# Side-chain swaps in an antibody against a Bacteroidales SH3 domain-containing protein

The starting design is an antibody Fv that meets its target, an SH3 domain-containing protein from Bacteroidales, with both chains.

Target: MEALLTVAFFLLFTNIKLIRKMAIYIVNTQSSNLNVRKEPNTSCDIIGKLAKGTEVEVSSINNGWGTISFNGQTGYVSADYLKLKEVSDDALDALKF

Starting design: VH: EVQLVQSGAEVKKPGASVKVSCKASGFTFTDYSMHWVRQRPGQGLEWIGWINTNNGDTMFDPKFQGKARITVDASISTAYLELSRLRSDDTAVYYCSRGNGGYWGQGTLVTVSS VL: AVVMTQTPLSLPVTLGQPASISCKSSQSYPEDNDDYGVNWFQQRPGQSPKRLIYLVSDRDSGVPDRFSGSGSGTDFTLKISRVEAEDLGVYYCWQGVNDLYTFGQGTKLEIK

A model of the two together, with the target as the first chain:
């Protein structure tokens, strides 16, 4: 009984962490475009821009950089200028067994 | 709501060390960098450095290299600034700040007097 | 490393009048300055700094529209269209380049 409950809590906790990492964000700048960068730093090339209000799925945030898919490639945006909209539908589907 | 709460004021003698804490809440601590900033009496803001709160990597303004040490304890969502070989001109308020400066701690006064 | 030079260092004003603060970076990035963008901070007496402007020209949440930022290249400006008593304090520009960060010297906005 206790071991089954422990396993159930672990699985739920793991799925909650996964869901939080796969979330839809909105570019929350007042007016400016948000750069999409090739690497998660301010030393690298800008590979594109996202307009205010653009919705983007962010797979992870590390050191203030959100990882996204941009034109089929991995890109990075400053998470300081994002706001959470909702958990992605794919993450919600992962909770269904 | 994002909060950064710093430890209380410190009084130290020259040659001593001090460790200031900055406890974070209201966000995922390991997702954002933490910065430390110095303000000496009557003077402007000086950037000290940042830490990657996930892996512990740091970056410093050259004038603080070897003087300042920045660490984290992610289990309690806390960043630390340690200053060594204190001198009277290290007397200042020390601030922590998240990422690009959107959130700041209340500041910690460190006084170094002989 | 980047040096941010603010002018003036002291700015006496009459309430209700405009104010303008300049910040010059020693290093230029030729494209938009979004992530290299200049931020502006306000520090009221006895308080922690507060971000007013990010990405050169965007106002932070709750910042009145009398504050505006502009600039490109090496030259950046913070303007207050009509100074109010609550605006008195010290203003700092700030920029990060190559993951190193620098504040300007500060501009003290004070009653004439």
């Amino acid at each position: 009984m206790e071991a089954l409950l422990t396993v159930a809590f672990f699985l739920l906790f793991t799925n909650i962490k996964l869901i939080r990492k796969m979330a839809i964000y909105i570019v929350n700048t007042q007016s400016s475009n948000l750069n999409v960068r090739k690497e998660p730093n301010t030393s690298c090339d800008i590979i594109g821009k996202l307009a205010k209000g653009t919705e983007v799925e962010v797979s992870s945030i590390n050191n203030g950089w959100g990882t996204i898919s941009f034109n089929g490639q991995t890109g990075y945006v400053s998470a300081d200028y994002l706001k959470l909209k909702e958990v992605s539908d794919d993450a919600l589907d992962a909770l269904k067994f | 709501e994002v909060q950064l709460v710093q430890s209380g004021a410190e009084v130290k003698k020259p040659g001593a060390s001090v460790k200031v804490s900055c406890k974070a809440s209201g966000f995922t601590f390991t997702d954002y960098s933490m910065h430390w900033v110095r303000q000496r009496p009557g003077q402007g803001l000086e950037w000290i450095g940042w830490i990657n709160t996930n892996n512990g990597d740091t970056m410093f303004d050259p004038k603080f290299q070897g003087k300042a040490r920045i660490t984290v304890d992610a289990s309690i969502s806390t960043a630390y600034l340690e200053l060594s070989r204190l001198r009277s001109d290290d007397t200042a308020v020390y601030y922590c700040s998240r990422g690009n400066g959107g959130y700041w701690g209340q500041g910690t006064l460190v006084t170094v007097s002989s | 490393a980047v040096v941010m030079t603010q002018t003036p260092l002291s700015l006496p004003v009459t309430l209700g009048q405009p104010a303008s603060i300049s910040c010059k970076s020693s290093q230029s990035y030729p494209e938009d300055n979004d992530d290299y963008g200049v931020n502006w901070f306000q520090q009221r007496p006895g308080q922690s700094p507060k971000r007013l402007i990010y990405l050169v020209s965007d106002r932070d949440s709750g910042v009145p529209d009398r504050f505006s930022g502009s600039g490109s290249g090496t030259d950046f400006t913070l303007k207050i269209s009509r100074v109010e008593a609550e605006d008195l304090g010290v203003y700092y520009c700030w920029q990060g380049v190559n993951d190193l960060y620098t504040f300007g010297q500060g501009t003290k906005l004070e009653i004439k």

All complexes here are computer models, and every binding outcome is a prediction drawn from them. Numbering runs sequentially along each chain. Antibody residues are labelled heavy or light, and unlabelled residues belong to the target.

Heavy D31 and heavy N52 sit along target I61 to G64, while heavy Y32 and heavy N100 rest against A79 and D80. Light Y54, light L55, light D58 and light R59 line the T29 to S32 loop, the first two also reaching Y81. Light D35 forms a salt bridge with R37, and light Y36 and light D99 hydrogen-bond to T42.

Each mutant is built on the running best and compared with it.

## Heavy D31L and heavy N52D

This pair is expected to hurt binding badly. Heavy D31, in CDR-H1, lies against I61 and makes backbone hydrogen bonds with N63 and G64, while heavy N52, in CDR-H2, touches N63. The mutant removes one charge, adds another and cannot be placed reliably, leaving the cause open.

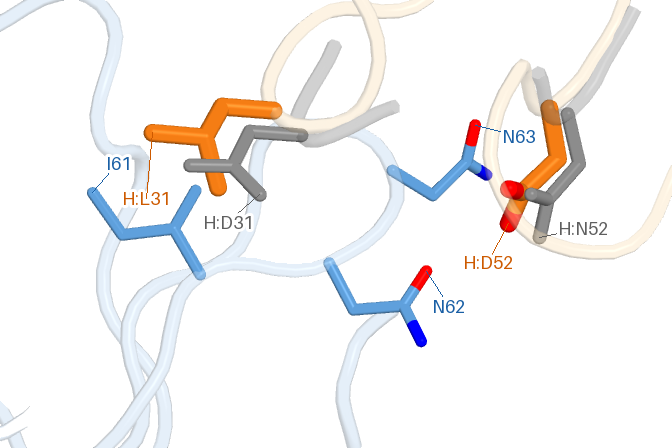
Heavy D31L and N52D overlaid on the earlier pose near target I61, N62 and N63, with old side chains gray, new ones orange and target residues blue. Dashes in these pictures mark polar contacts in a single prediction; the text goes by what most predictions agree on, which may be fewer bonds.

## Heavy D31V, light Y36L and light S57Q

These swaps are expected to hurt, and the mutant's position is uncertain. Leucine lacks the hydroxyl that light Y36 can offer the T42 and S43 backbone. However, valine also removes the heavy D31 charge, and glutamine adds bulk where light S57 grazes Q30 and S32.

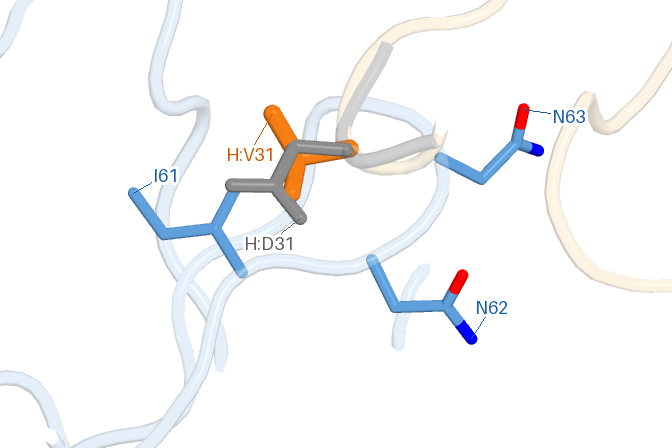
Heavy D31V beside target I61, N62 and N63.

## Light Y29L and light L55I

The pair is expected to help and becomes the running best. Light position 29 makes no lasting target contact either way. In CDR-L2, light I55 sits against S32 and Y81 as leucine did. New contacts appear elsewhere: heavy N100 with Y81, light G96 with the T42 backbone and light D99 with N41. The loops may settle more snugly, though neither swap can be credited alone.

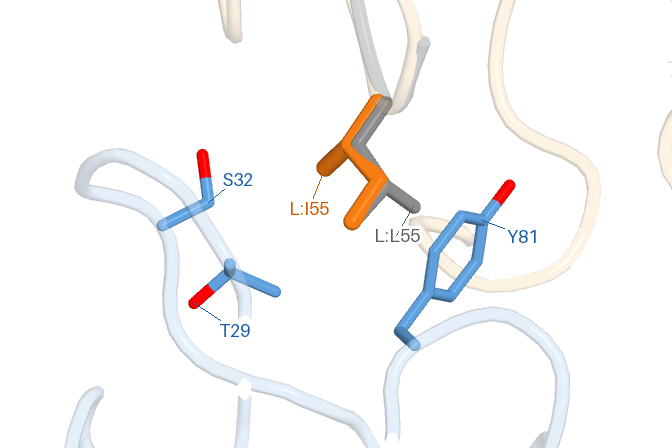
Light L55I with target T29, S32 and Y81.

## Light D34N, light N39K and light N98Y

Together these are expected to hurt considerably. Light N34 keeps the hydrogen bond to N35 and adds one to the target N33 backbone. Light K39 still only brushes Y81, and light Y98 preserves contacts with T42 and S43. Meanwhile, heavy N100 loses Y81 and light D58 fits less closely against S31. The shift toward positive charge may be unwelcome near R37 and K49.

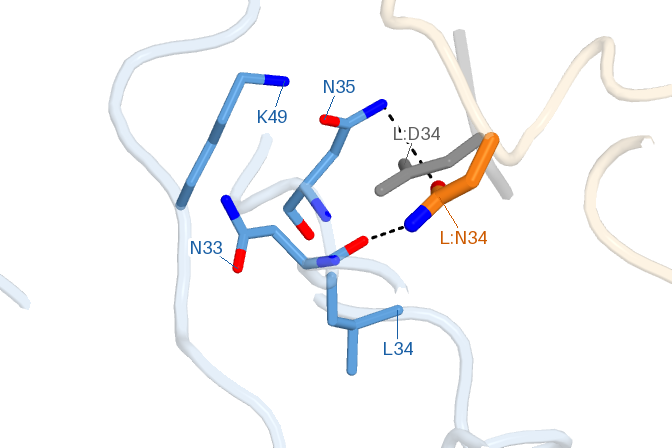
Light D34N among target N33, L34, N35 and K49.

## Light D34G, light D35F and light D58L

A large loss is predicted, with no dependable pose. Three carboxylates disappear: light D34 bonded to N35, light D35 paired with R37, and light D58 bonded to Q30, S31 and S32. None of the replacements offers a side-chain hydrogen bond, which probably leaves these polar partners unsatisfied.

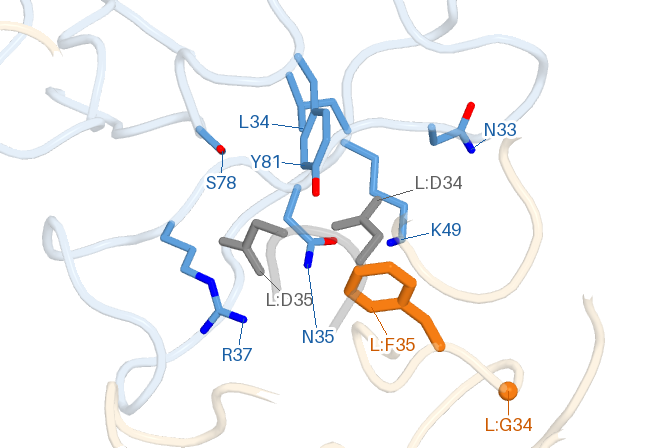
Light D35F and D34G overlaid on the earlier pose near target N33, N35, R37 and K49.

## Light D35S, light S57D and light R59P

This combination is also expected to hurt badly, and its placement is unresolved. Serine cannot reproduce the light D35 salt bridge to R37. Aspartate adds charge beside light D58, and proline restricts the backbone through which light R59 bonds to Q30. Any of these could contribute.

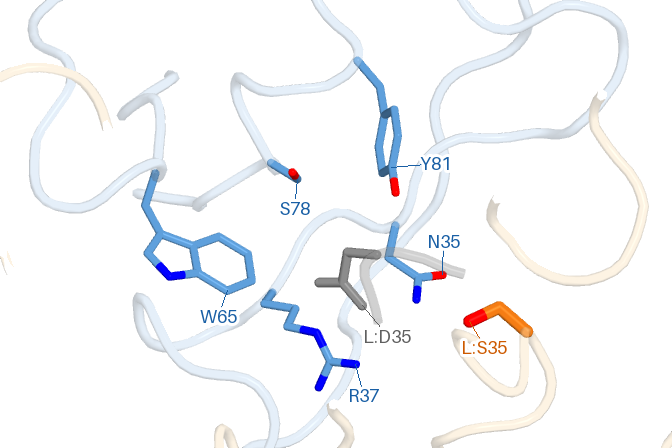
Light D35S overlaid on the earlier pose near target N35, R37 and W65.

## Heavy D31S, light Y36F and light R59N

The mutant is expected to hurt, although the swapped positions keep their contacts. Heavy S31 even adds a hydrogen bond to the I61 backbone, light F36 stays against R37 and T42, and light N59 retains the backbone bond to Q30. Light D58 loses some close contact with S31, but that scarcely explains the result.

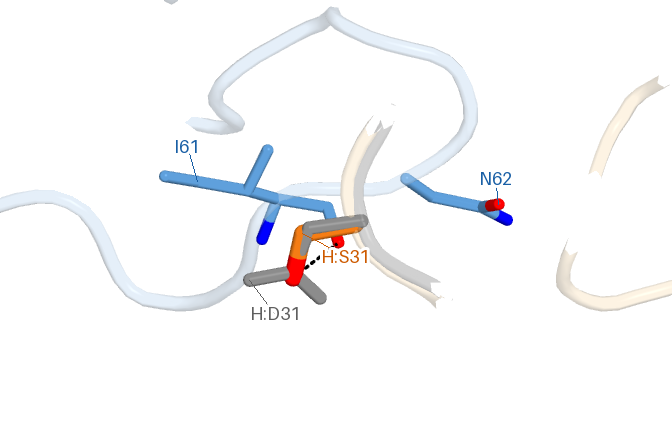
Heavy D31S next to target I61 and N62.

## Heavy S33G, light D34T and light D58Y

These are expected to hurt severely, and no reliable complex emerges. Heavy S33 only skims N63 and G64, whereas light D34 bonds to N35 and light D58 to the Q30 to S32 loop. A bulky tyrosine seems a poor substitute for a compact carboxylate there, though its effect is not isolated.

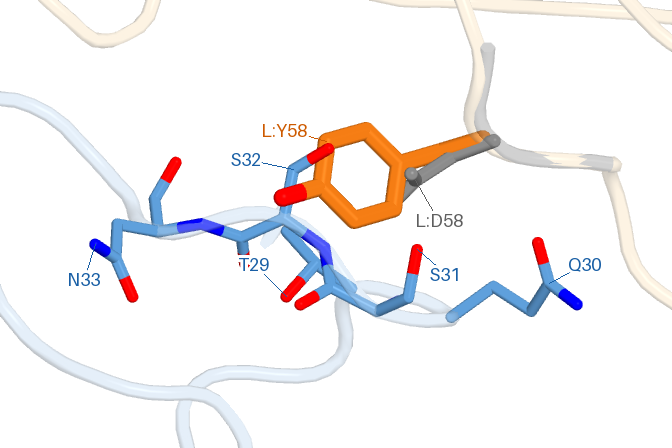
Light D58Y overlaid on the earlier pose along target T29 to N33.

## Heavy Y32N, heavy N52D and light I55R

The prediction is a steep decline, again without a settled pose. The mutant removes the heavy Y32 ring from A79, puts a charge beside N63, and replaces light I55, nestled against S32 and Y81, with a long cation. Lost nonpolar contact is a plausible cause.

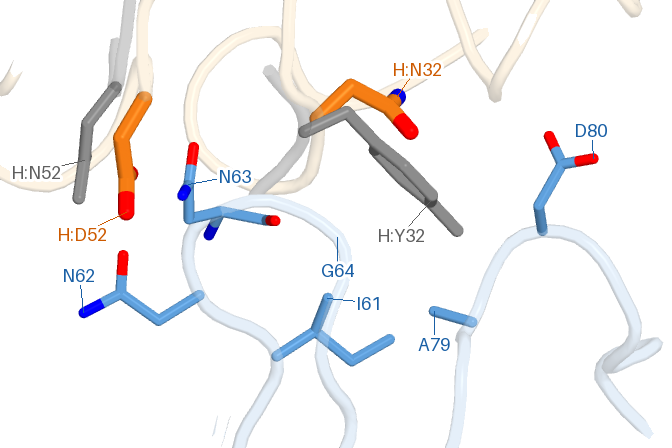
Heavy Y32N and N52D overlaid on the earlier pose near target N63, A79 and D80.

## Heavy Y32D, heavy S33P and light D99E

This set is expected to hurt greatly and leaves the binding geometry unclear. Aspartate replaces the ring against A79 and may repel D80, while proline constrains CDR-H1. Glutamate lengthens light D99, which touches N41 and hydrogen-bonds to T42 from CDR-L3.

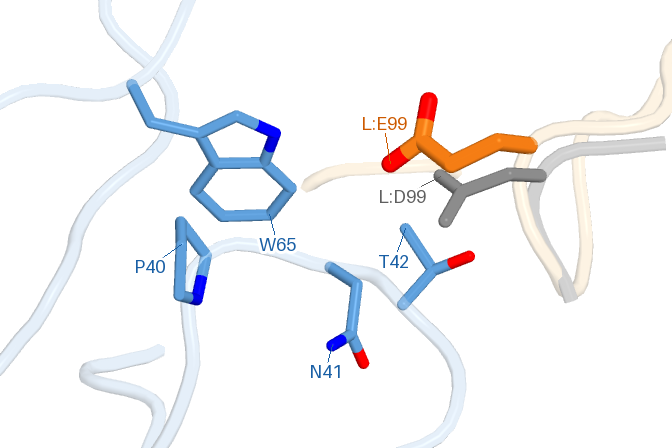
Light D99E near target P40, N41, T42 and W65.

## Heavy D31S and light D58N

Although modest chemically, these swaps are expected to hurt badly, and the mutant finds no trustworthy pose. Heavy S31 kept its place by I61 in an earlier mutant, so suspicion leans toward light D58N. Asparagine trades an acceptor oxygen for a donor, which may disrupt the bonds to Q30, S31 and S32.

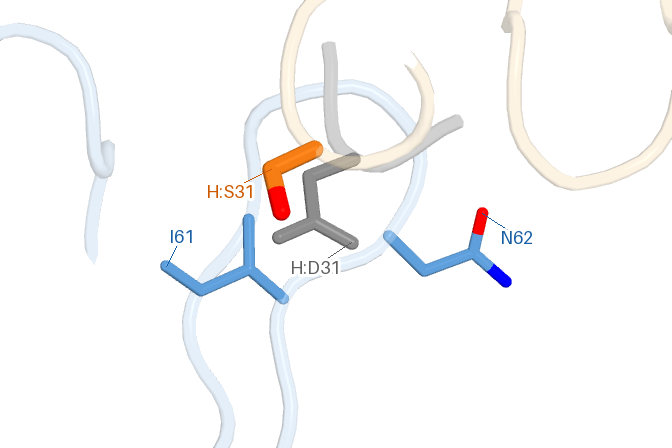
Heavy D31S overlaid on the earlier pose beside target I61 and N62.

## Heavy G99P

This single swap is expected to help, giving a new running best. Neither residue contacts the target consistently, but the CDR-H3 neighbors change: heavy R98 gains a salt bridge to D80, and heavy G101 a backbone hydrogen bond to it. Heavy Y32 also reaches G64. In exchange, heavy N100 loses Y81 and light D58 loosens against S31. Proline probably stiffens the loop in a shape that suits D80.

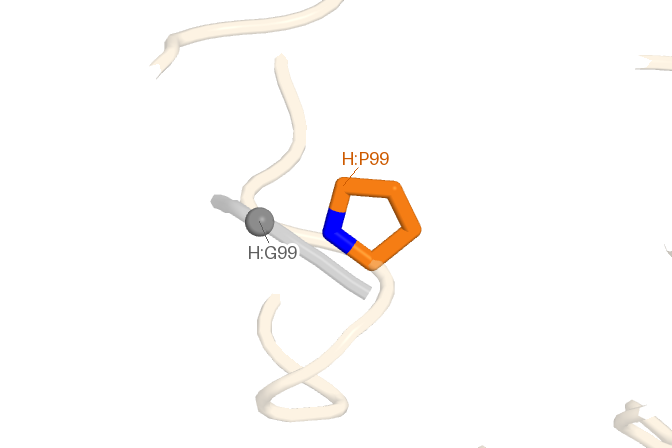
Heavy G99P with the old binder overlaid on the new pose, and no target residue close enough to draw.

## Heavy N54K and light N33M

The pair is expected to hurt. Heavy N54 only grazes N62, whereas lysine leans on it and bonds to the I61 backbone. Light N33 brushes N35, R37 and I46, while methionine brushes only N35. Light D32 even gains a salt bridge to K49, so the contacts do not account for the decline.

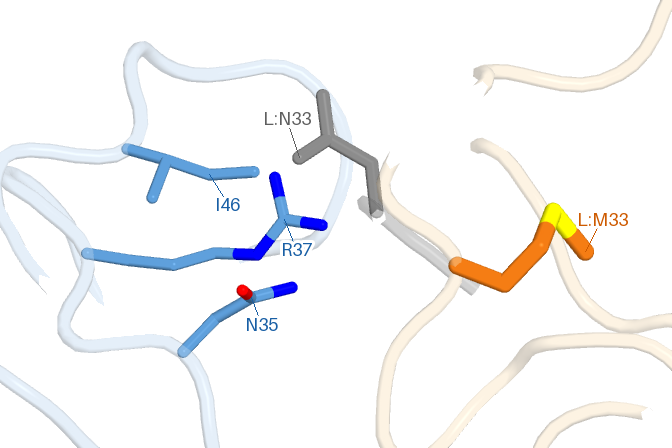
Light N33M near target N35, R37 and I46.

## Heavy S33Y, heavy N52S and light Y36F

These three are expected to help and are carried forward. Heavy Y33 rests against N63, which serine hardly reached, and heavy S52 hydrogen-bonds to it. Light F36 keeps the contact with T42. Nearby, heavy N54 gains a bond to N62, and light D32 meets I46. The larger and smaller heavy side chains may complement each other around N63. Light Y36F also appeared in a losing mutant, so its own contribution is uncertain.

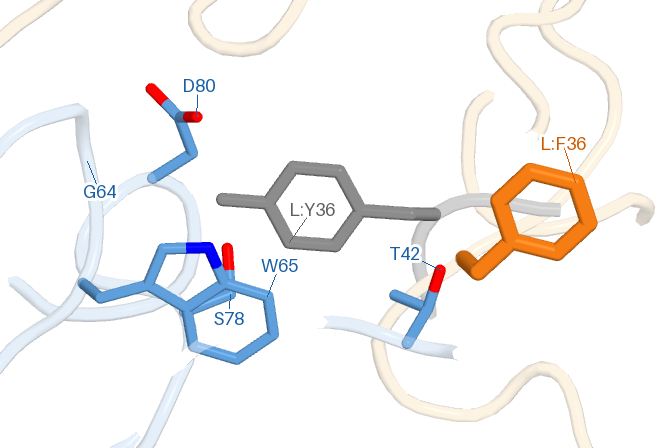
Light Y36F with target T42, W65, S78 and D80.

## Light Y54E

This framework swap is expected to hurt substantially. Tyrosine lies against T29 and Y81 and bonds to the Q30 backbone, but glutamate retains only Y81. The pose shifts, separating heavy Y32 and heavy N100 from D80, and light I55 from S32. The ring apparently braces the wider interface.

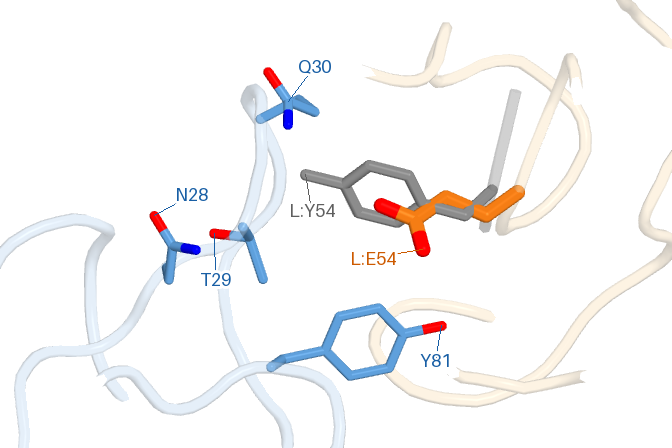
Light Y54E among target N28, T29, Q30 and Y81.

## Heavy D31L

Made alone, this swap is expected to hurt markedly. Leucine keeps the I61 contact and the backbone bonds to N63 and G64. Light D32 loses I46, while light D34 gains a salt bridge to R37, and light G96 and light D99 gain backbone bonds to T42. These changes do not explain the loss. Every mutant replacing heavy D31 fares worse, suggesting that its charge matters.

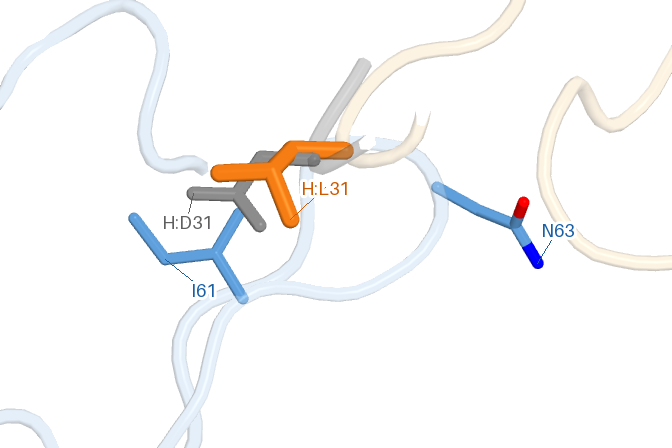
Heavy D31L beside target I61 and N63.

## Heavy N54D

The swap is expected to hurt sharply, even though the hydrogen bond to N62 survives. The contacts offer no explanation. Since the mutant carrying lysine here also declined, this position may prefer a neutral side chain.

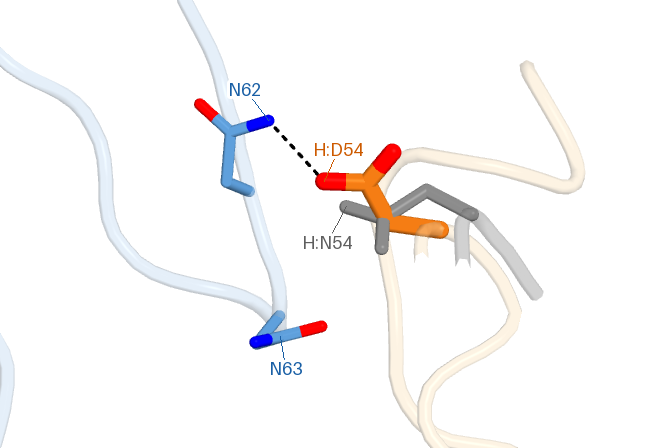
Heavy N54D next to target N62 and N63.

## The final design and the target's preferences

The best design carries heavy S33Y, N52S and G99P with light Y29L, Y36F and L55I. It is predicted to bind far better than the start, with a confidently modelled interface.

Final design: VH: EVQLVQSGAEVKKPGASVKVSCKASGFTFTDYYMHWVRQRPGQGLEWIGWISTNNGDTMFDPKFQGKARITVDASISTAYLELSRLRSDDTAVYYCSRPNGGYWGQGTLVTVSS VL: AVVMTQTPLSLPVTLGQPASISCKSSQSLPEDNDDFGVNWFQQRPGQSPKRLIYIVSDRDSGVPDRFSGSGSGTDFTLKISRVEAEDLGVYYCWQGVNDLYTFGQGTKLEIK

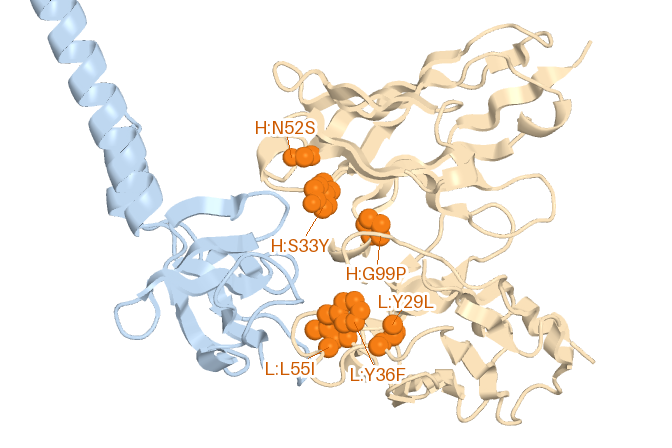
The final complex, with the target pale blue, the binder pale orange and side chains that differ from the start as orange spheres.

The predictions favor an aromatic light Y54 against T29 and Y81, with nonpolar light I55 beside it. They favor aspartate at light 58 for the Q30 to S32 loop, and at light 32, 34 and 35 facing N35, R37 and K49, although this evidence comes from contacts and combined swaps. A ring at light 36 covers T42.

On the heavy chain, they favor aspartate at 31, tyrosines at 32 and 33, and neutral hydrogen-bonding side chains at 52 and 54 for N63 and N62. Proline at 99 appears to help heavy R98 pair with D80.

The modelled results argue against removing those aspartates, trading interface rings for acids or charging heavy 54. They also warn that a swap can preserve its own contacts and still be expected to hurt.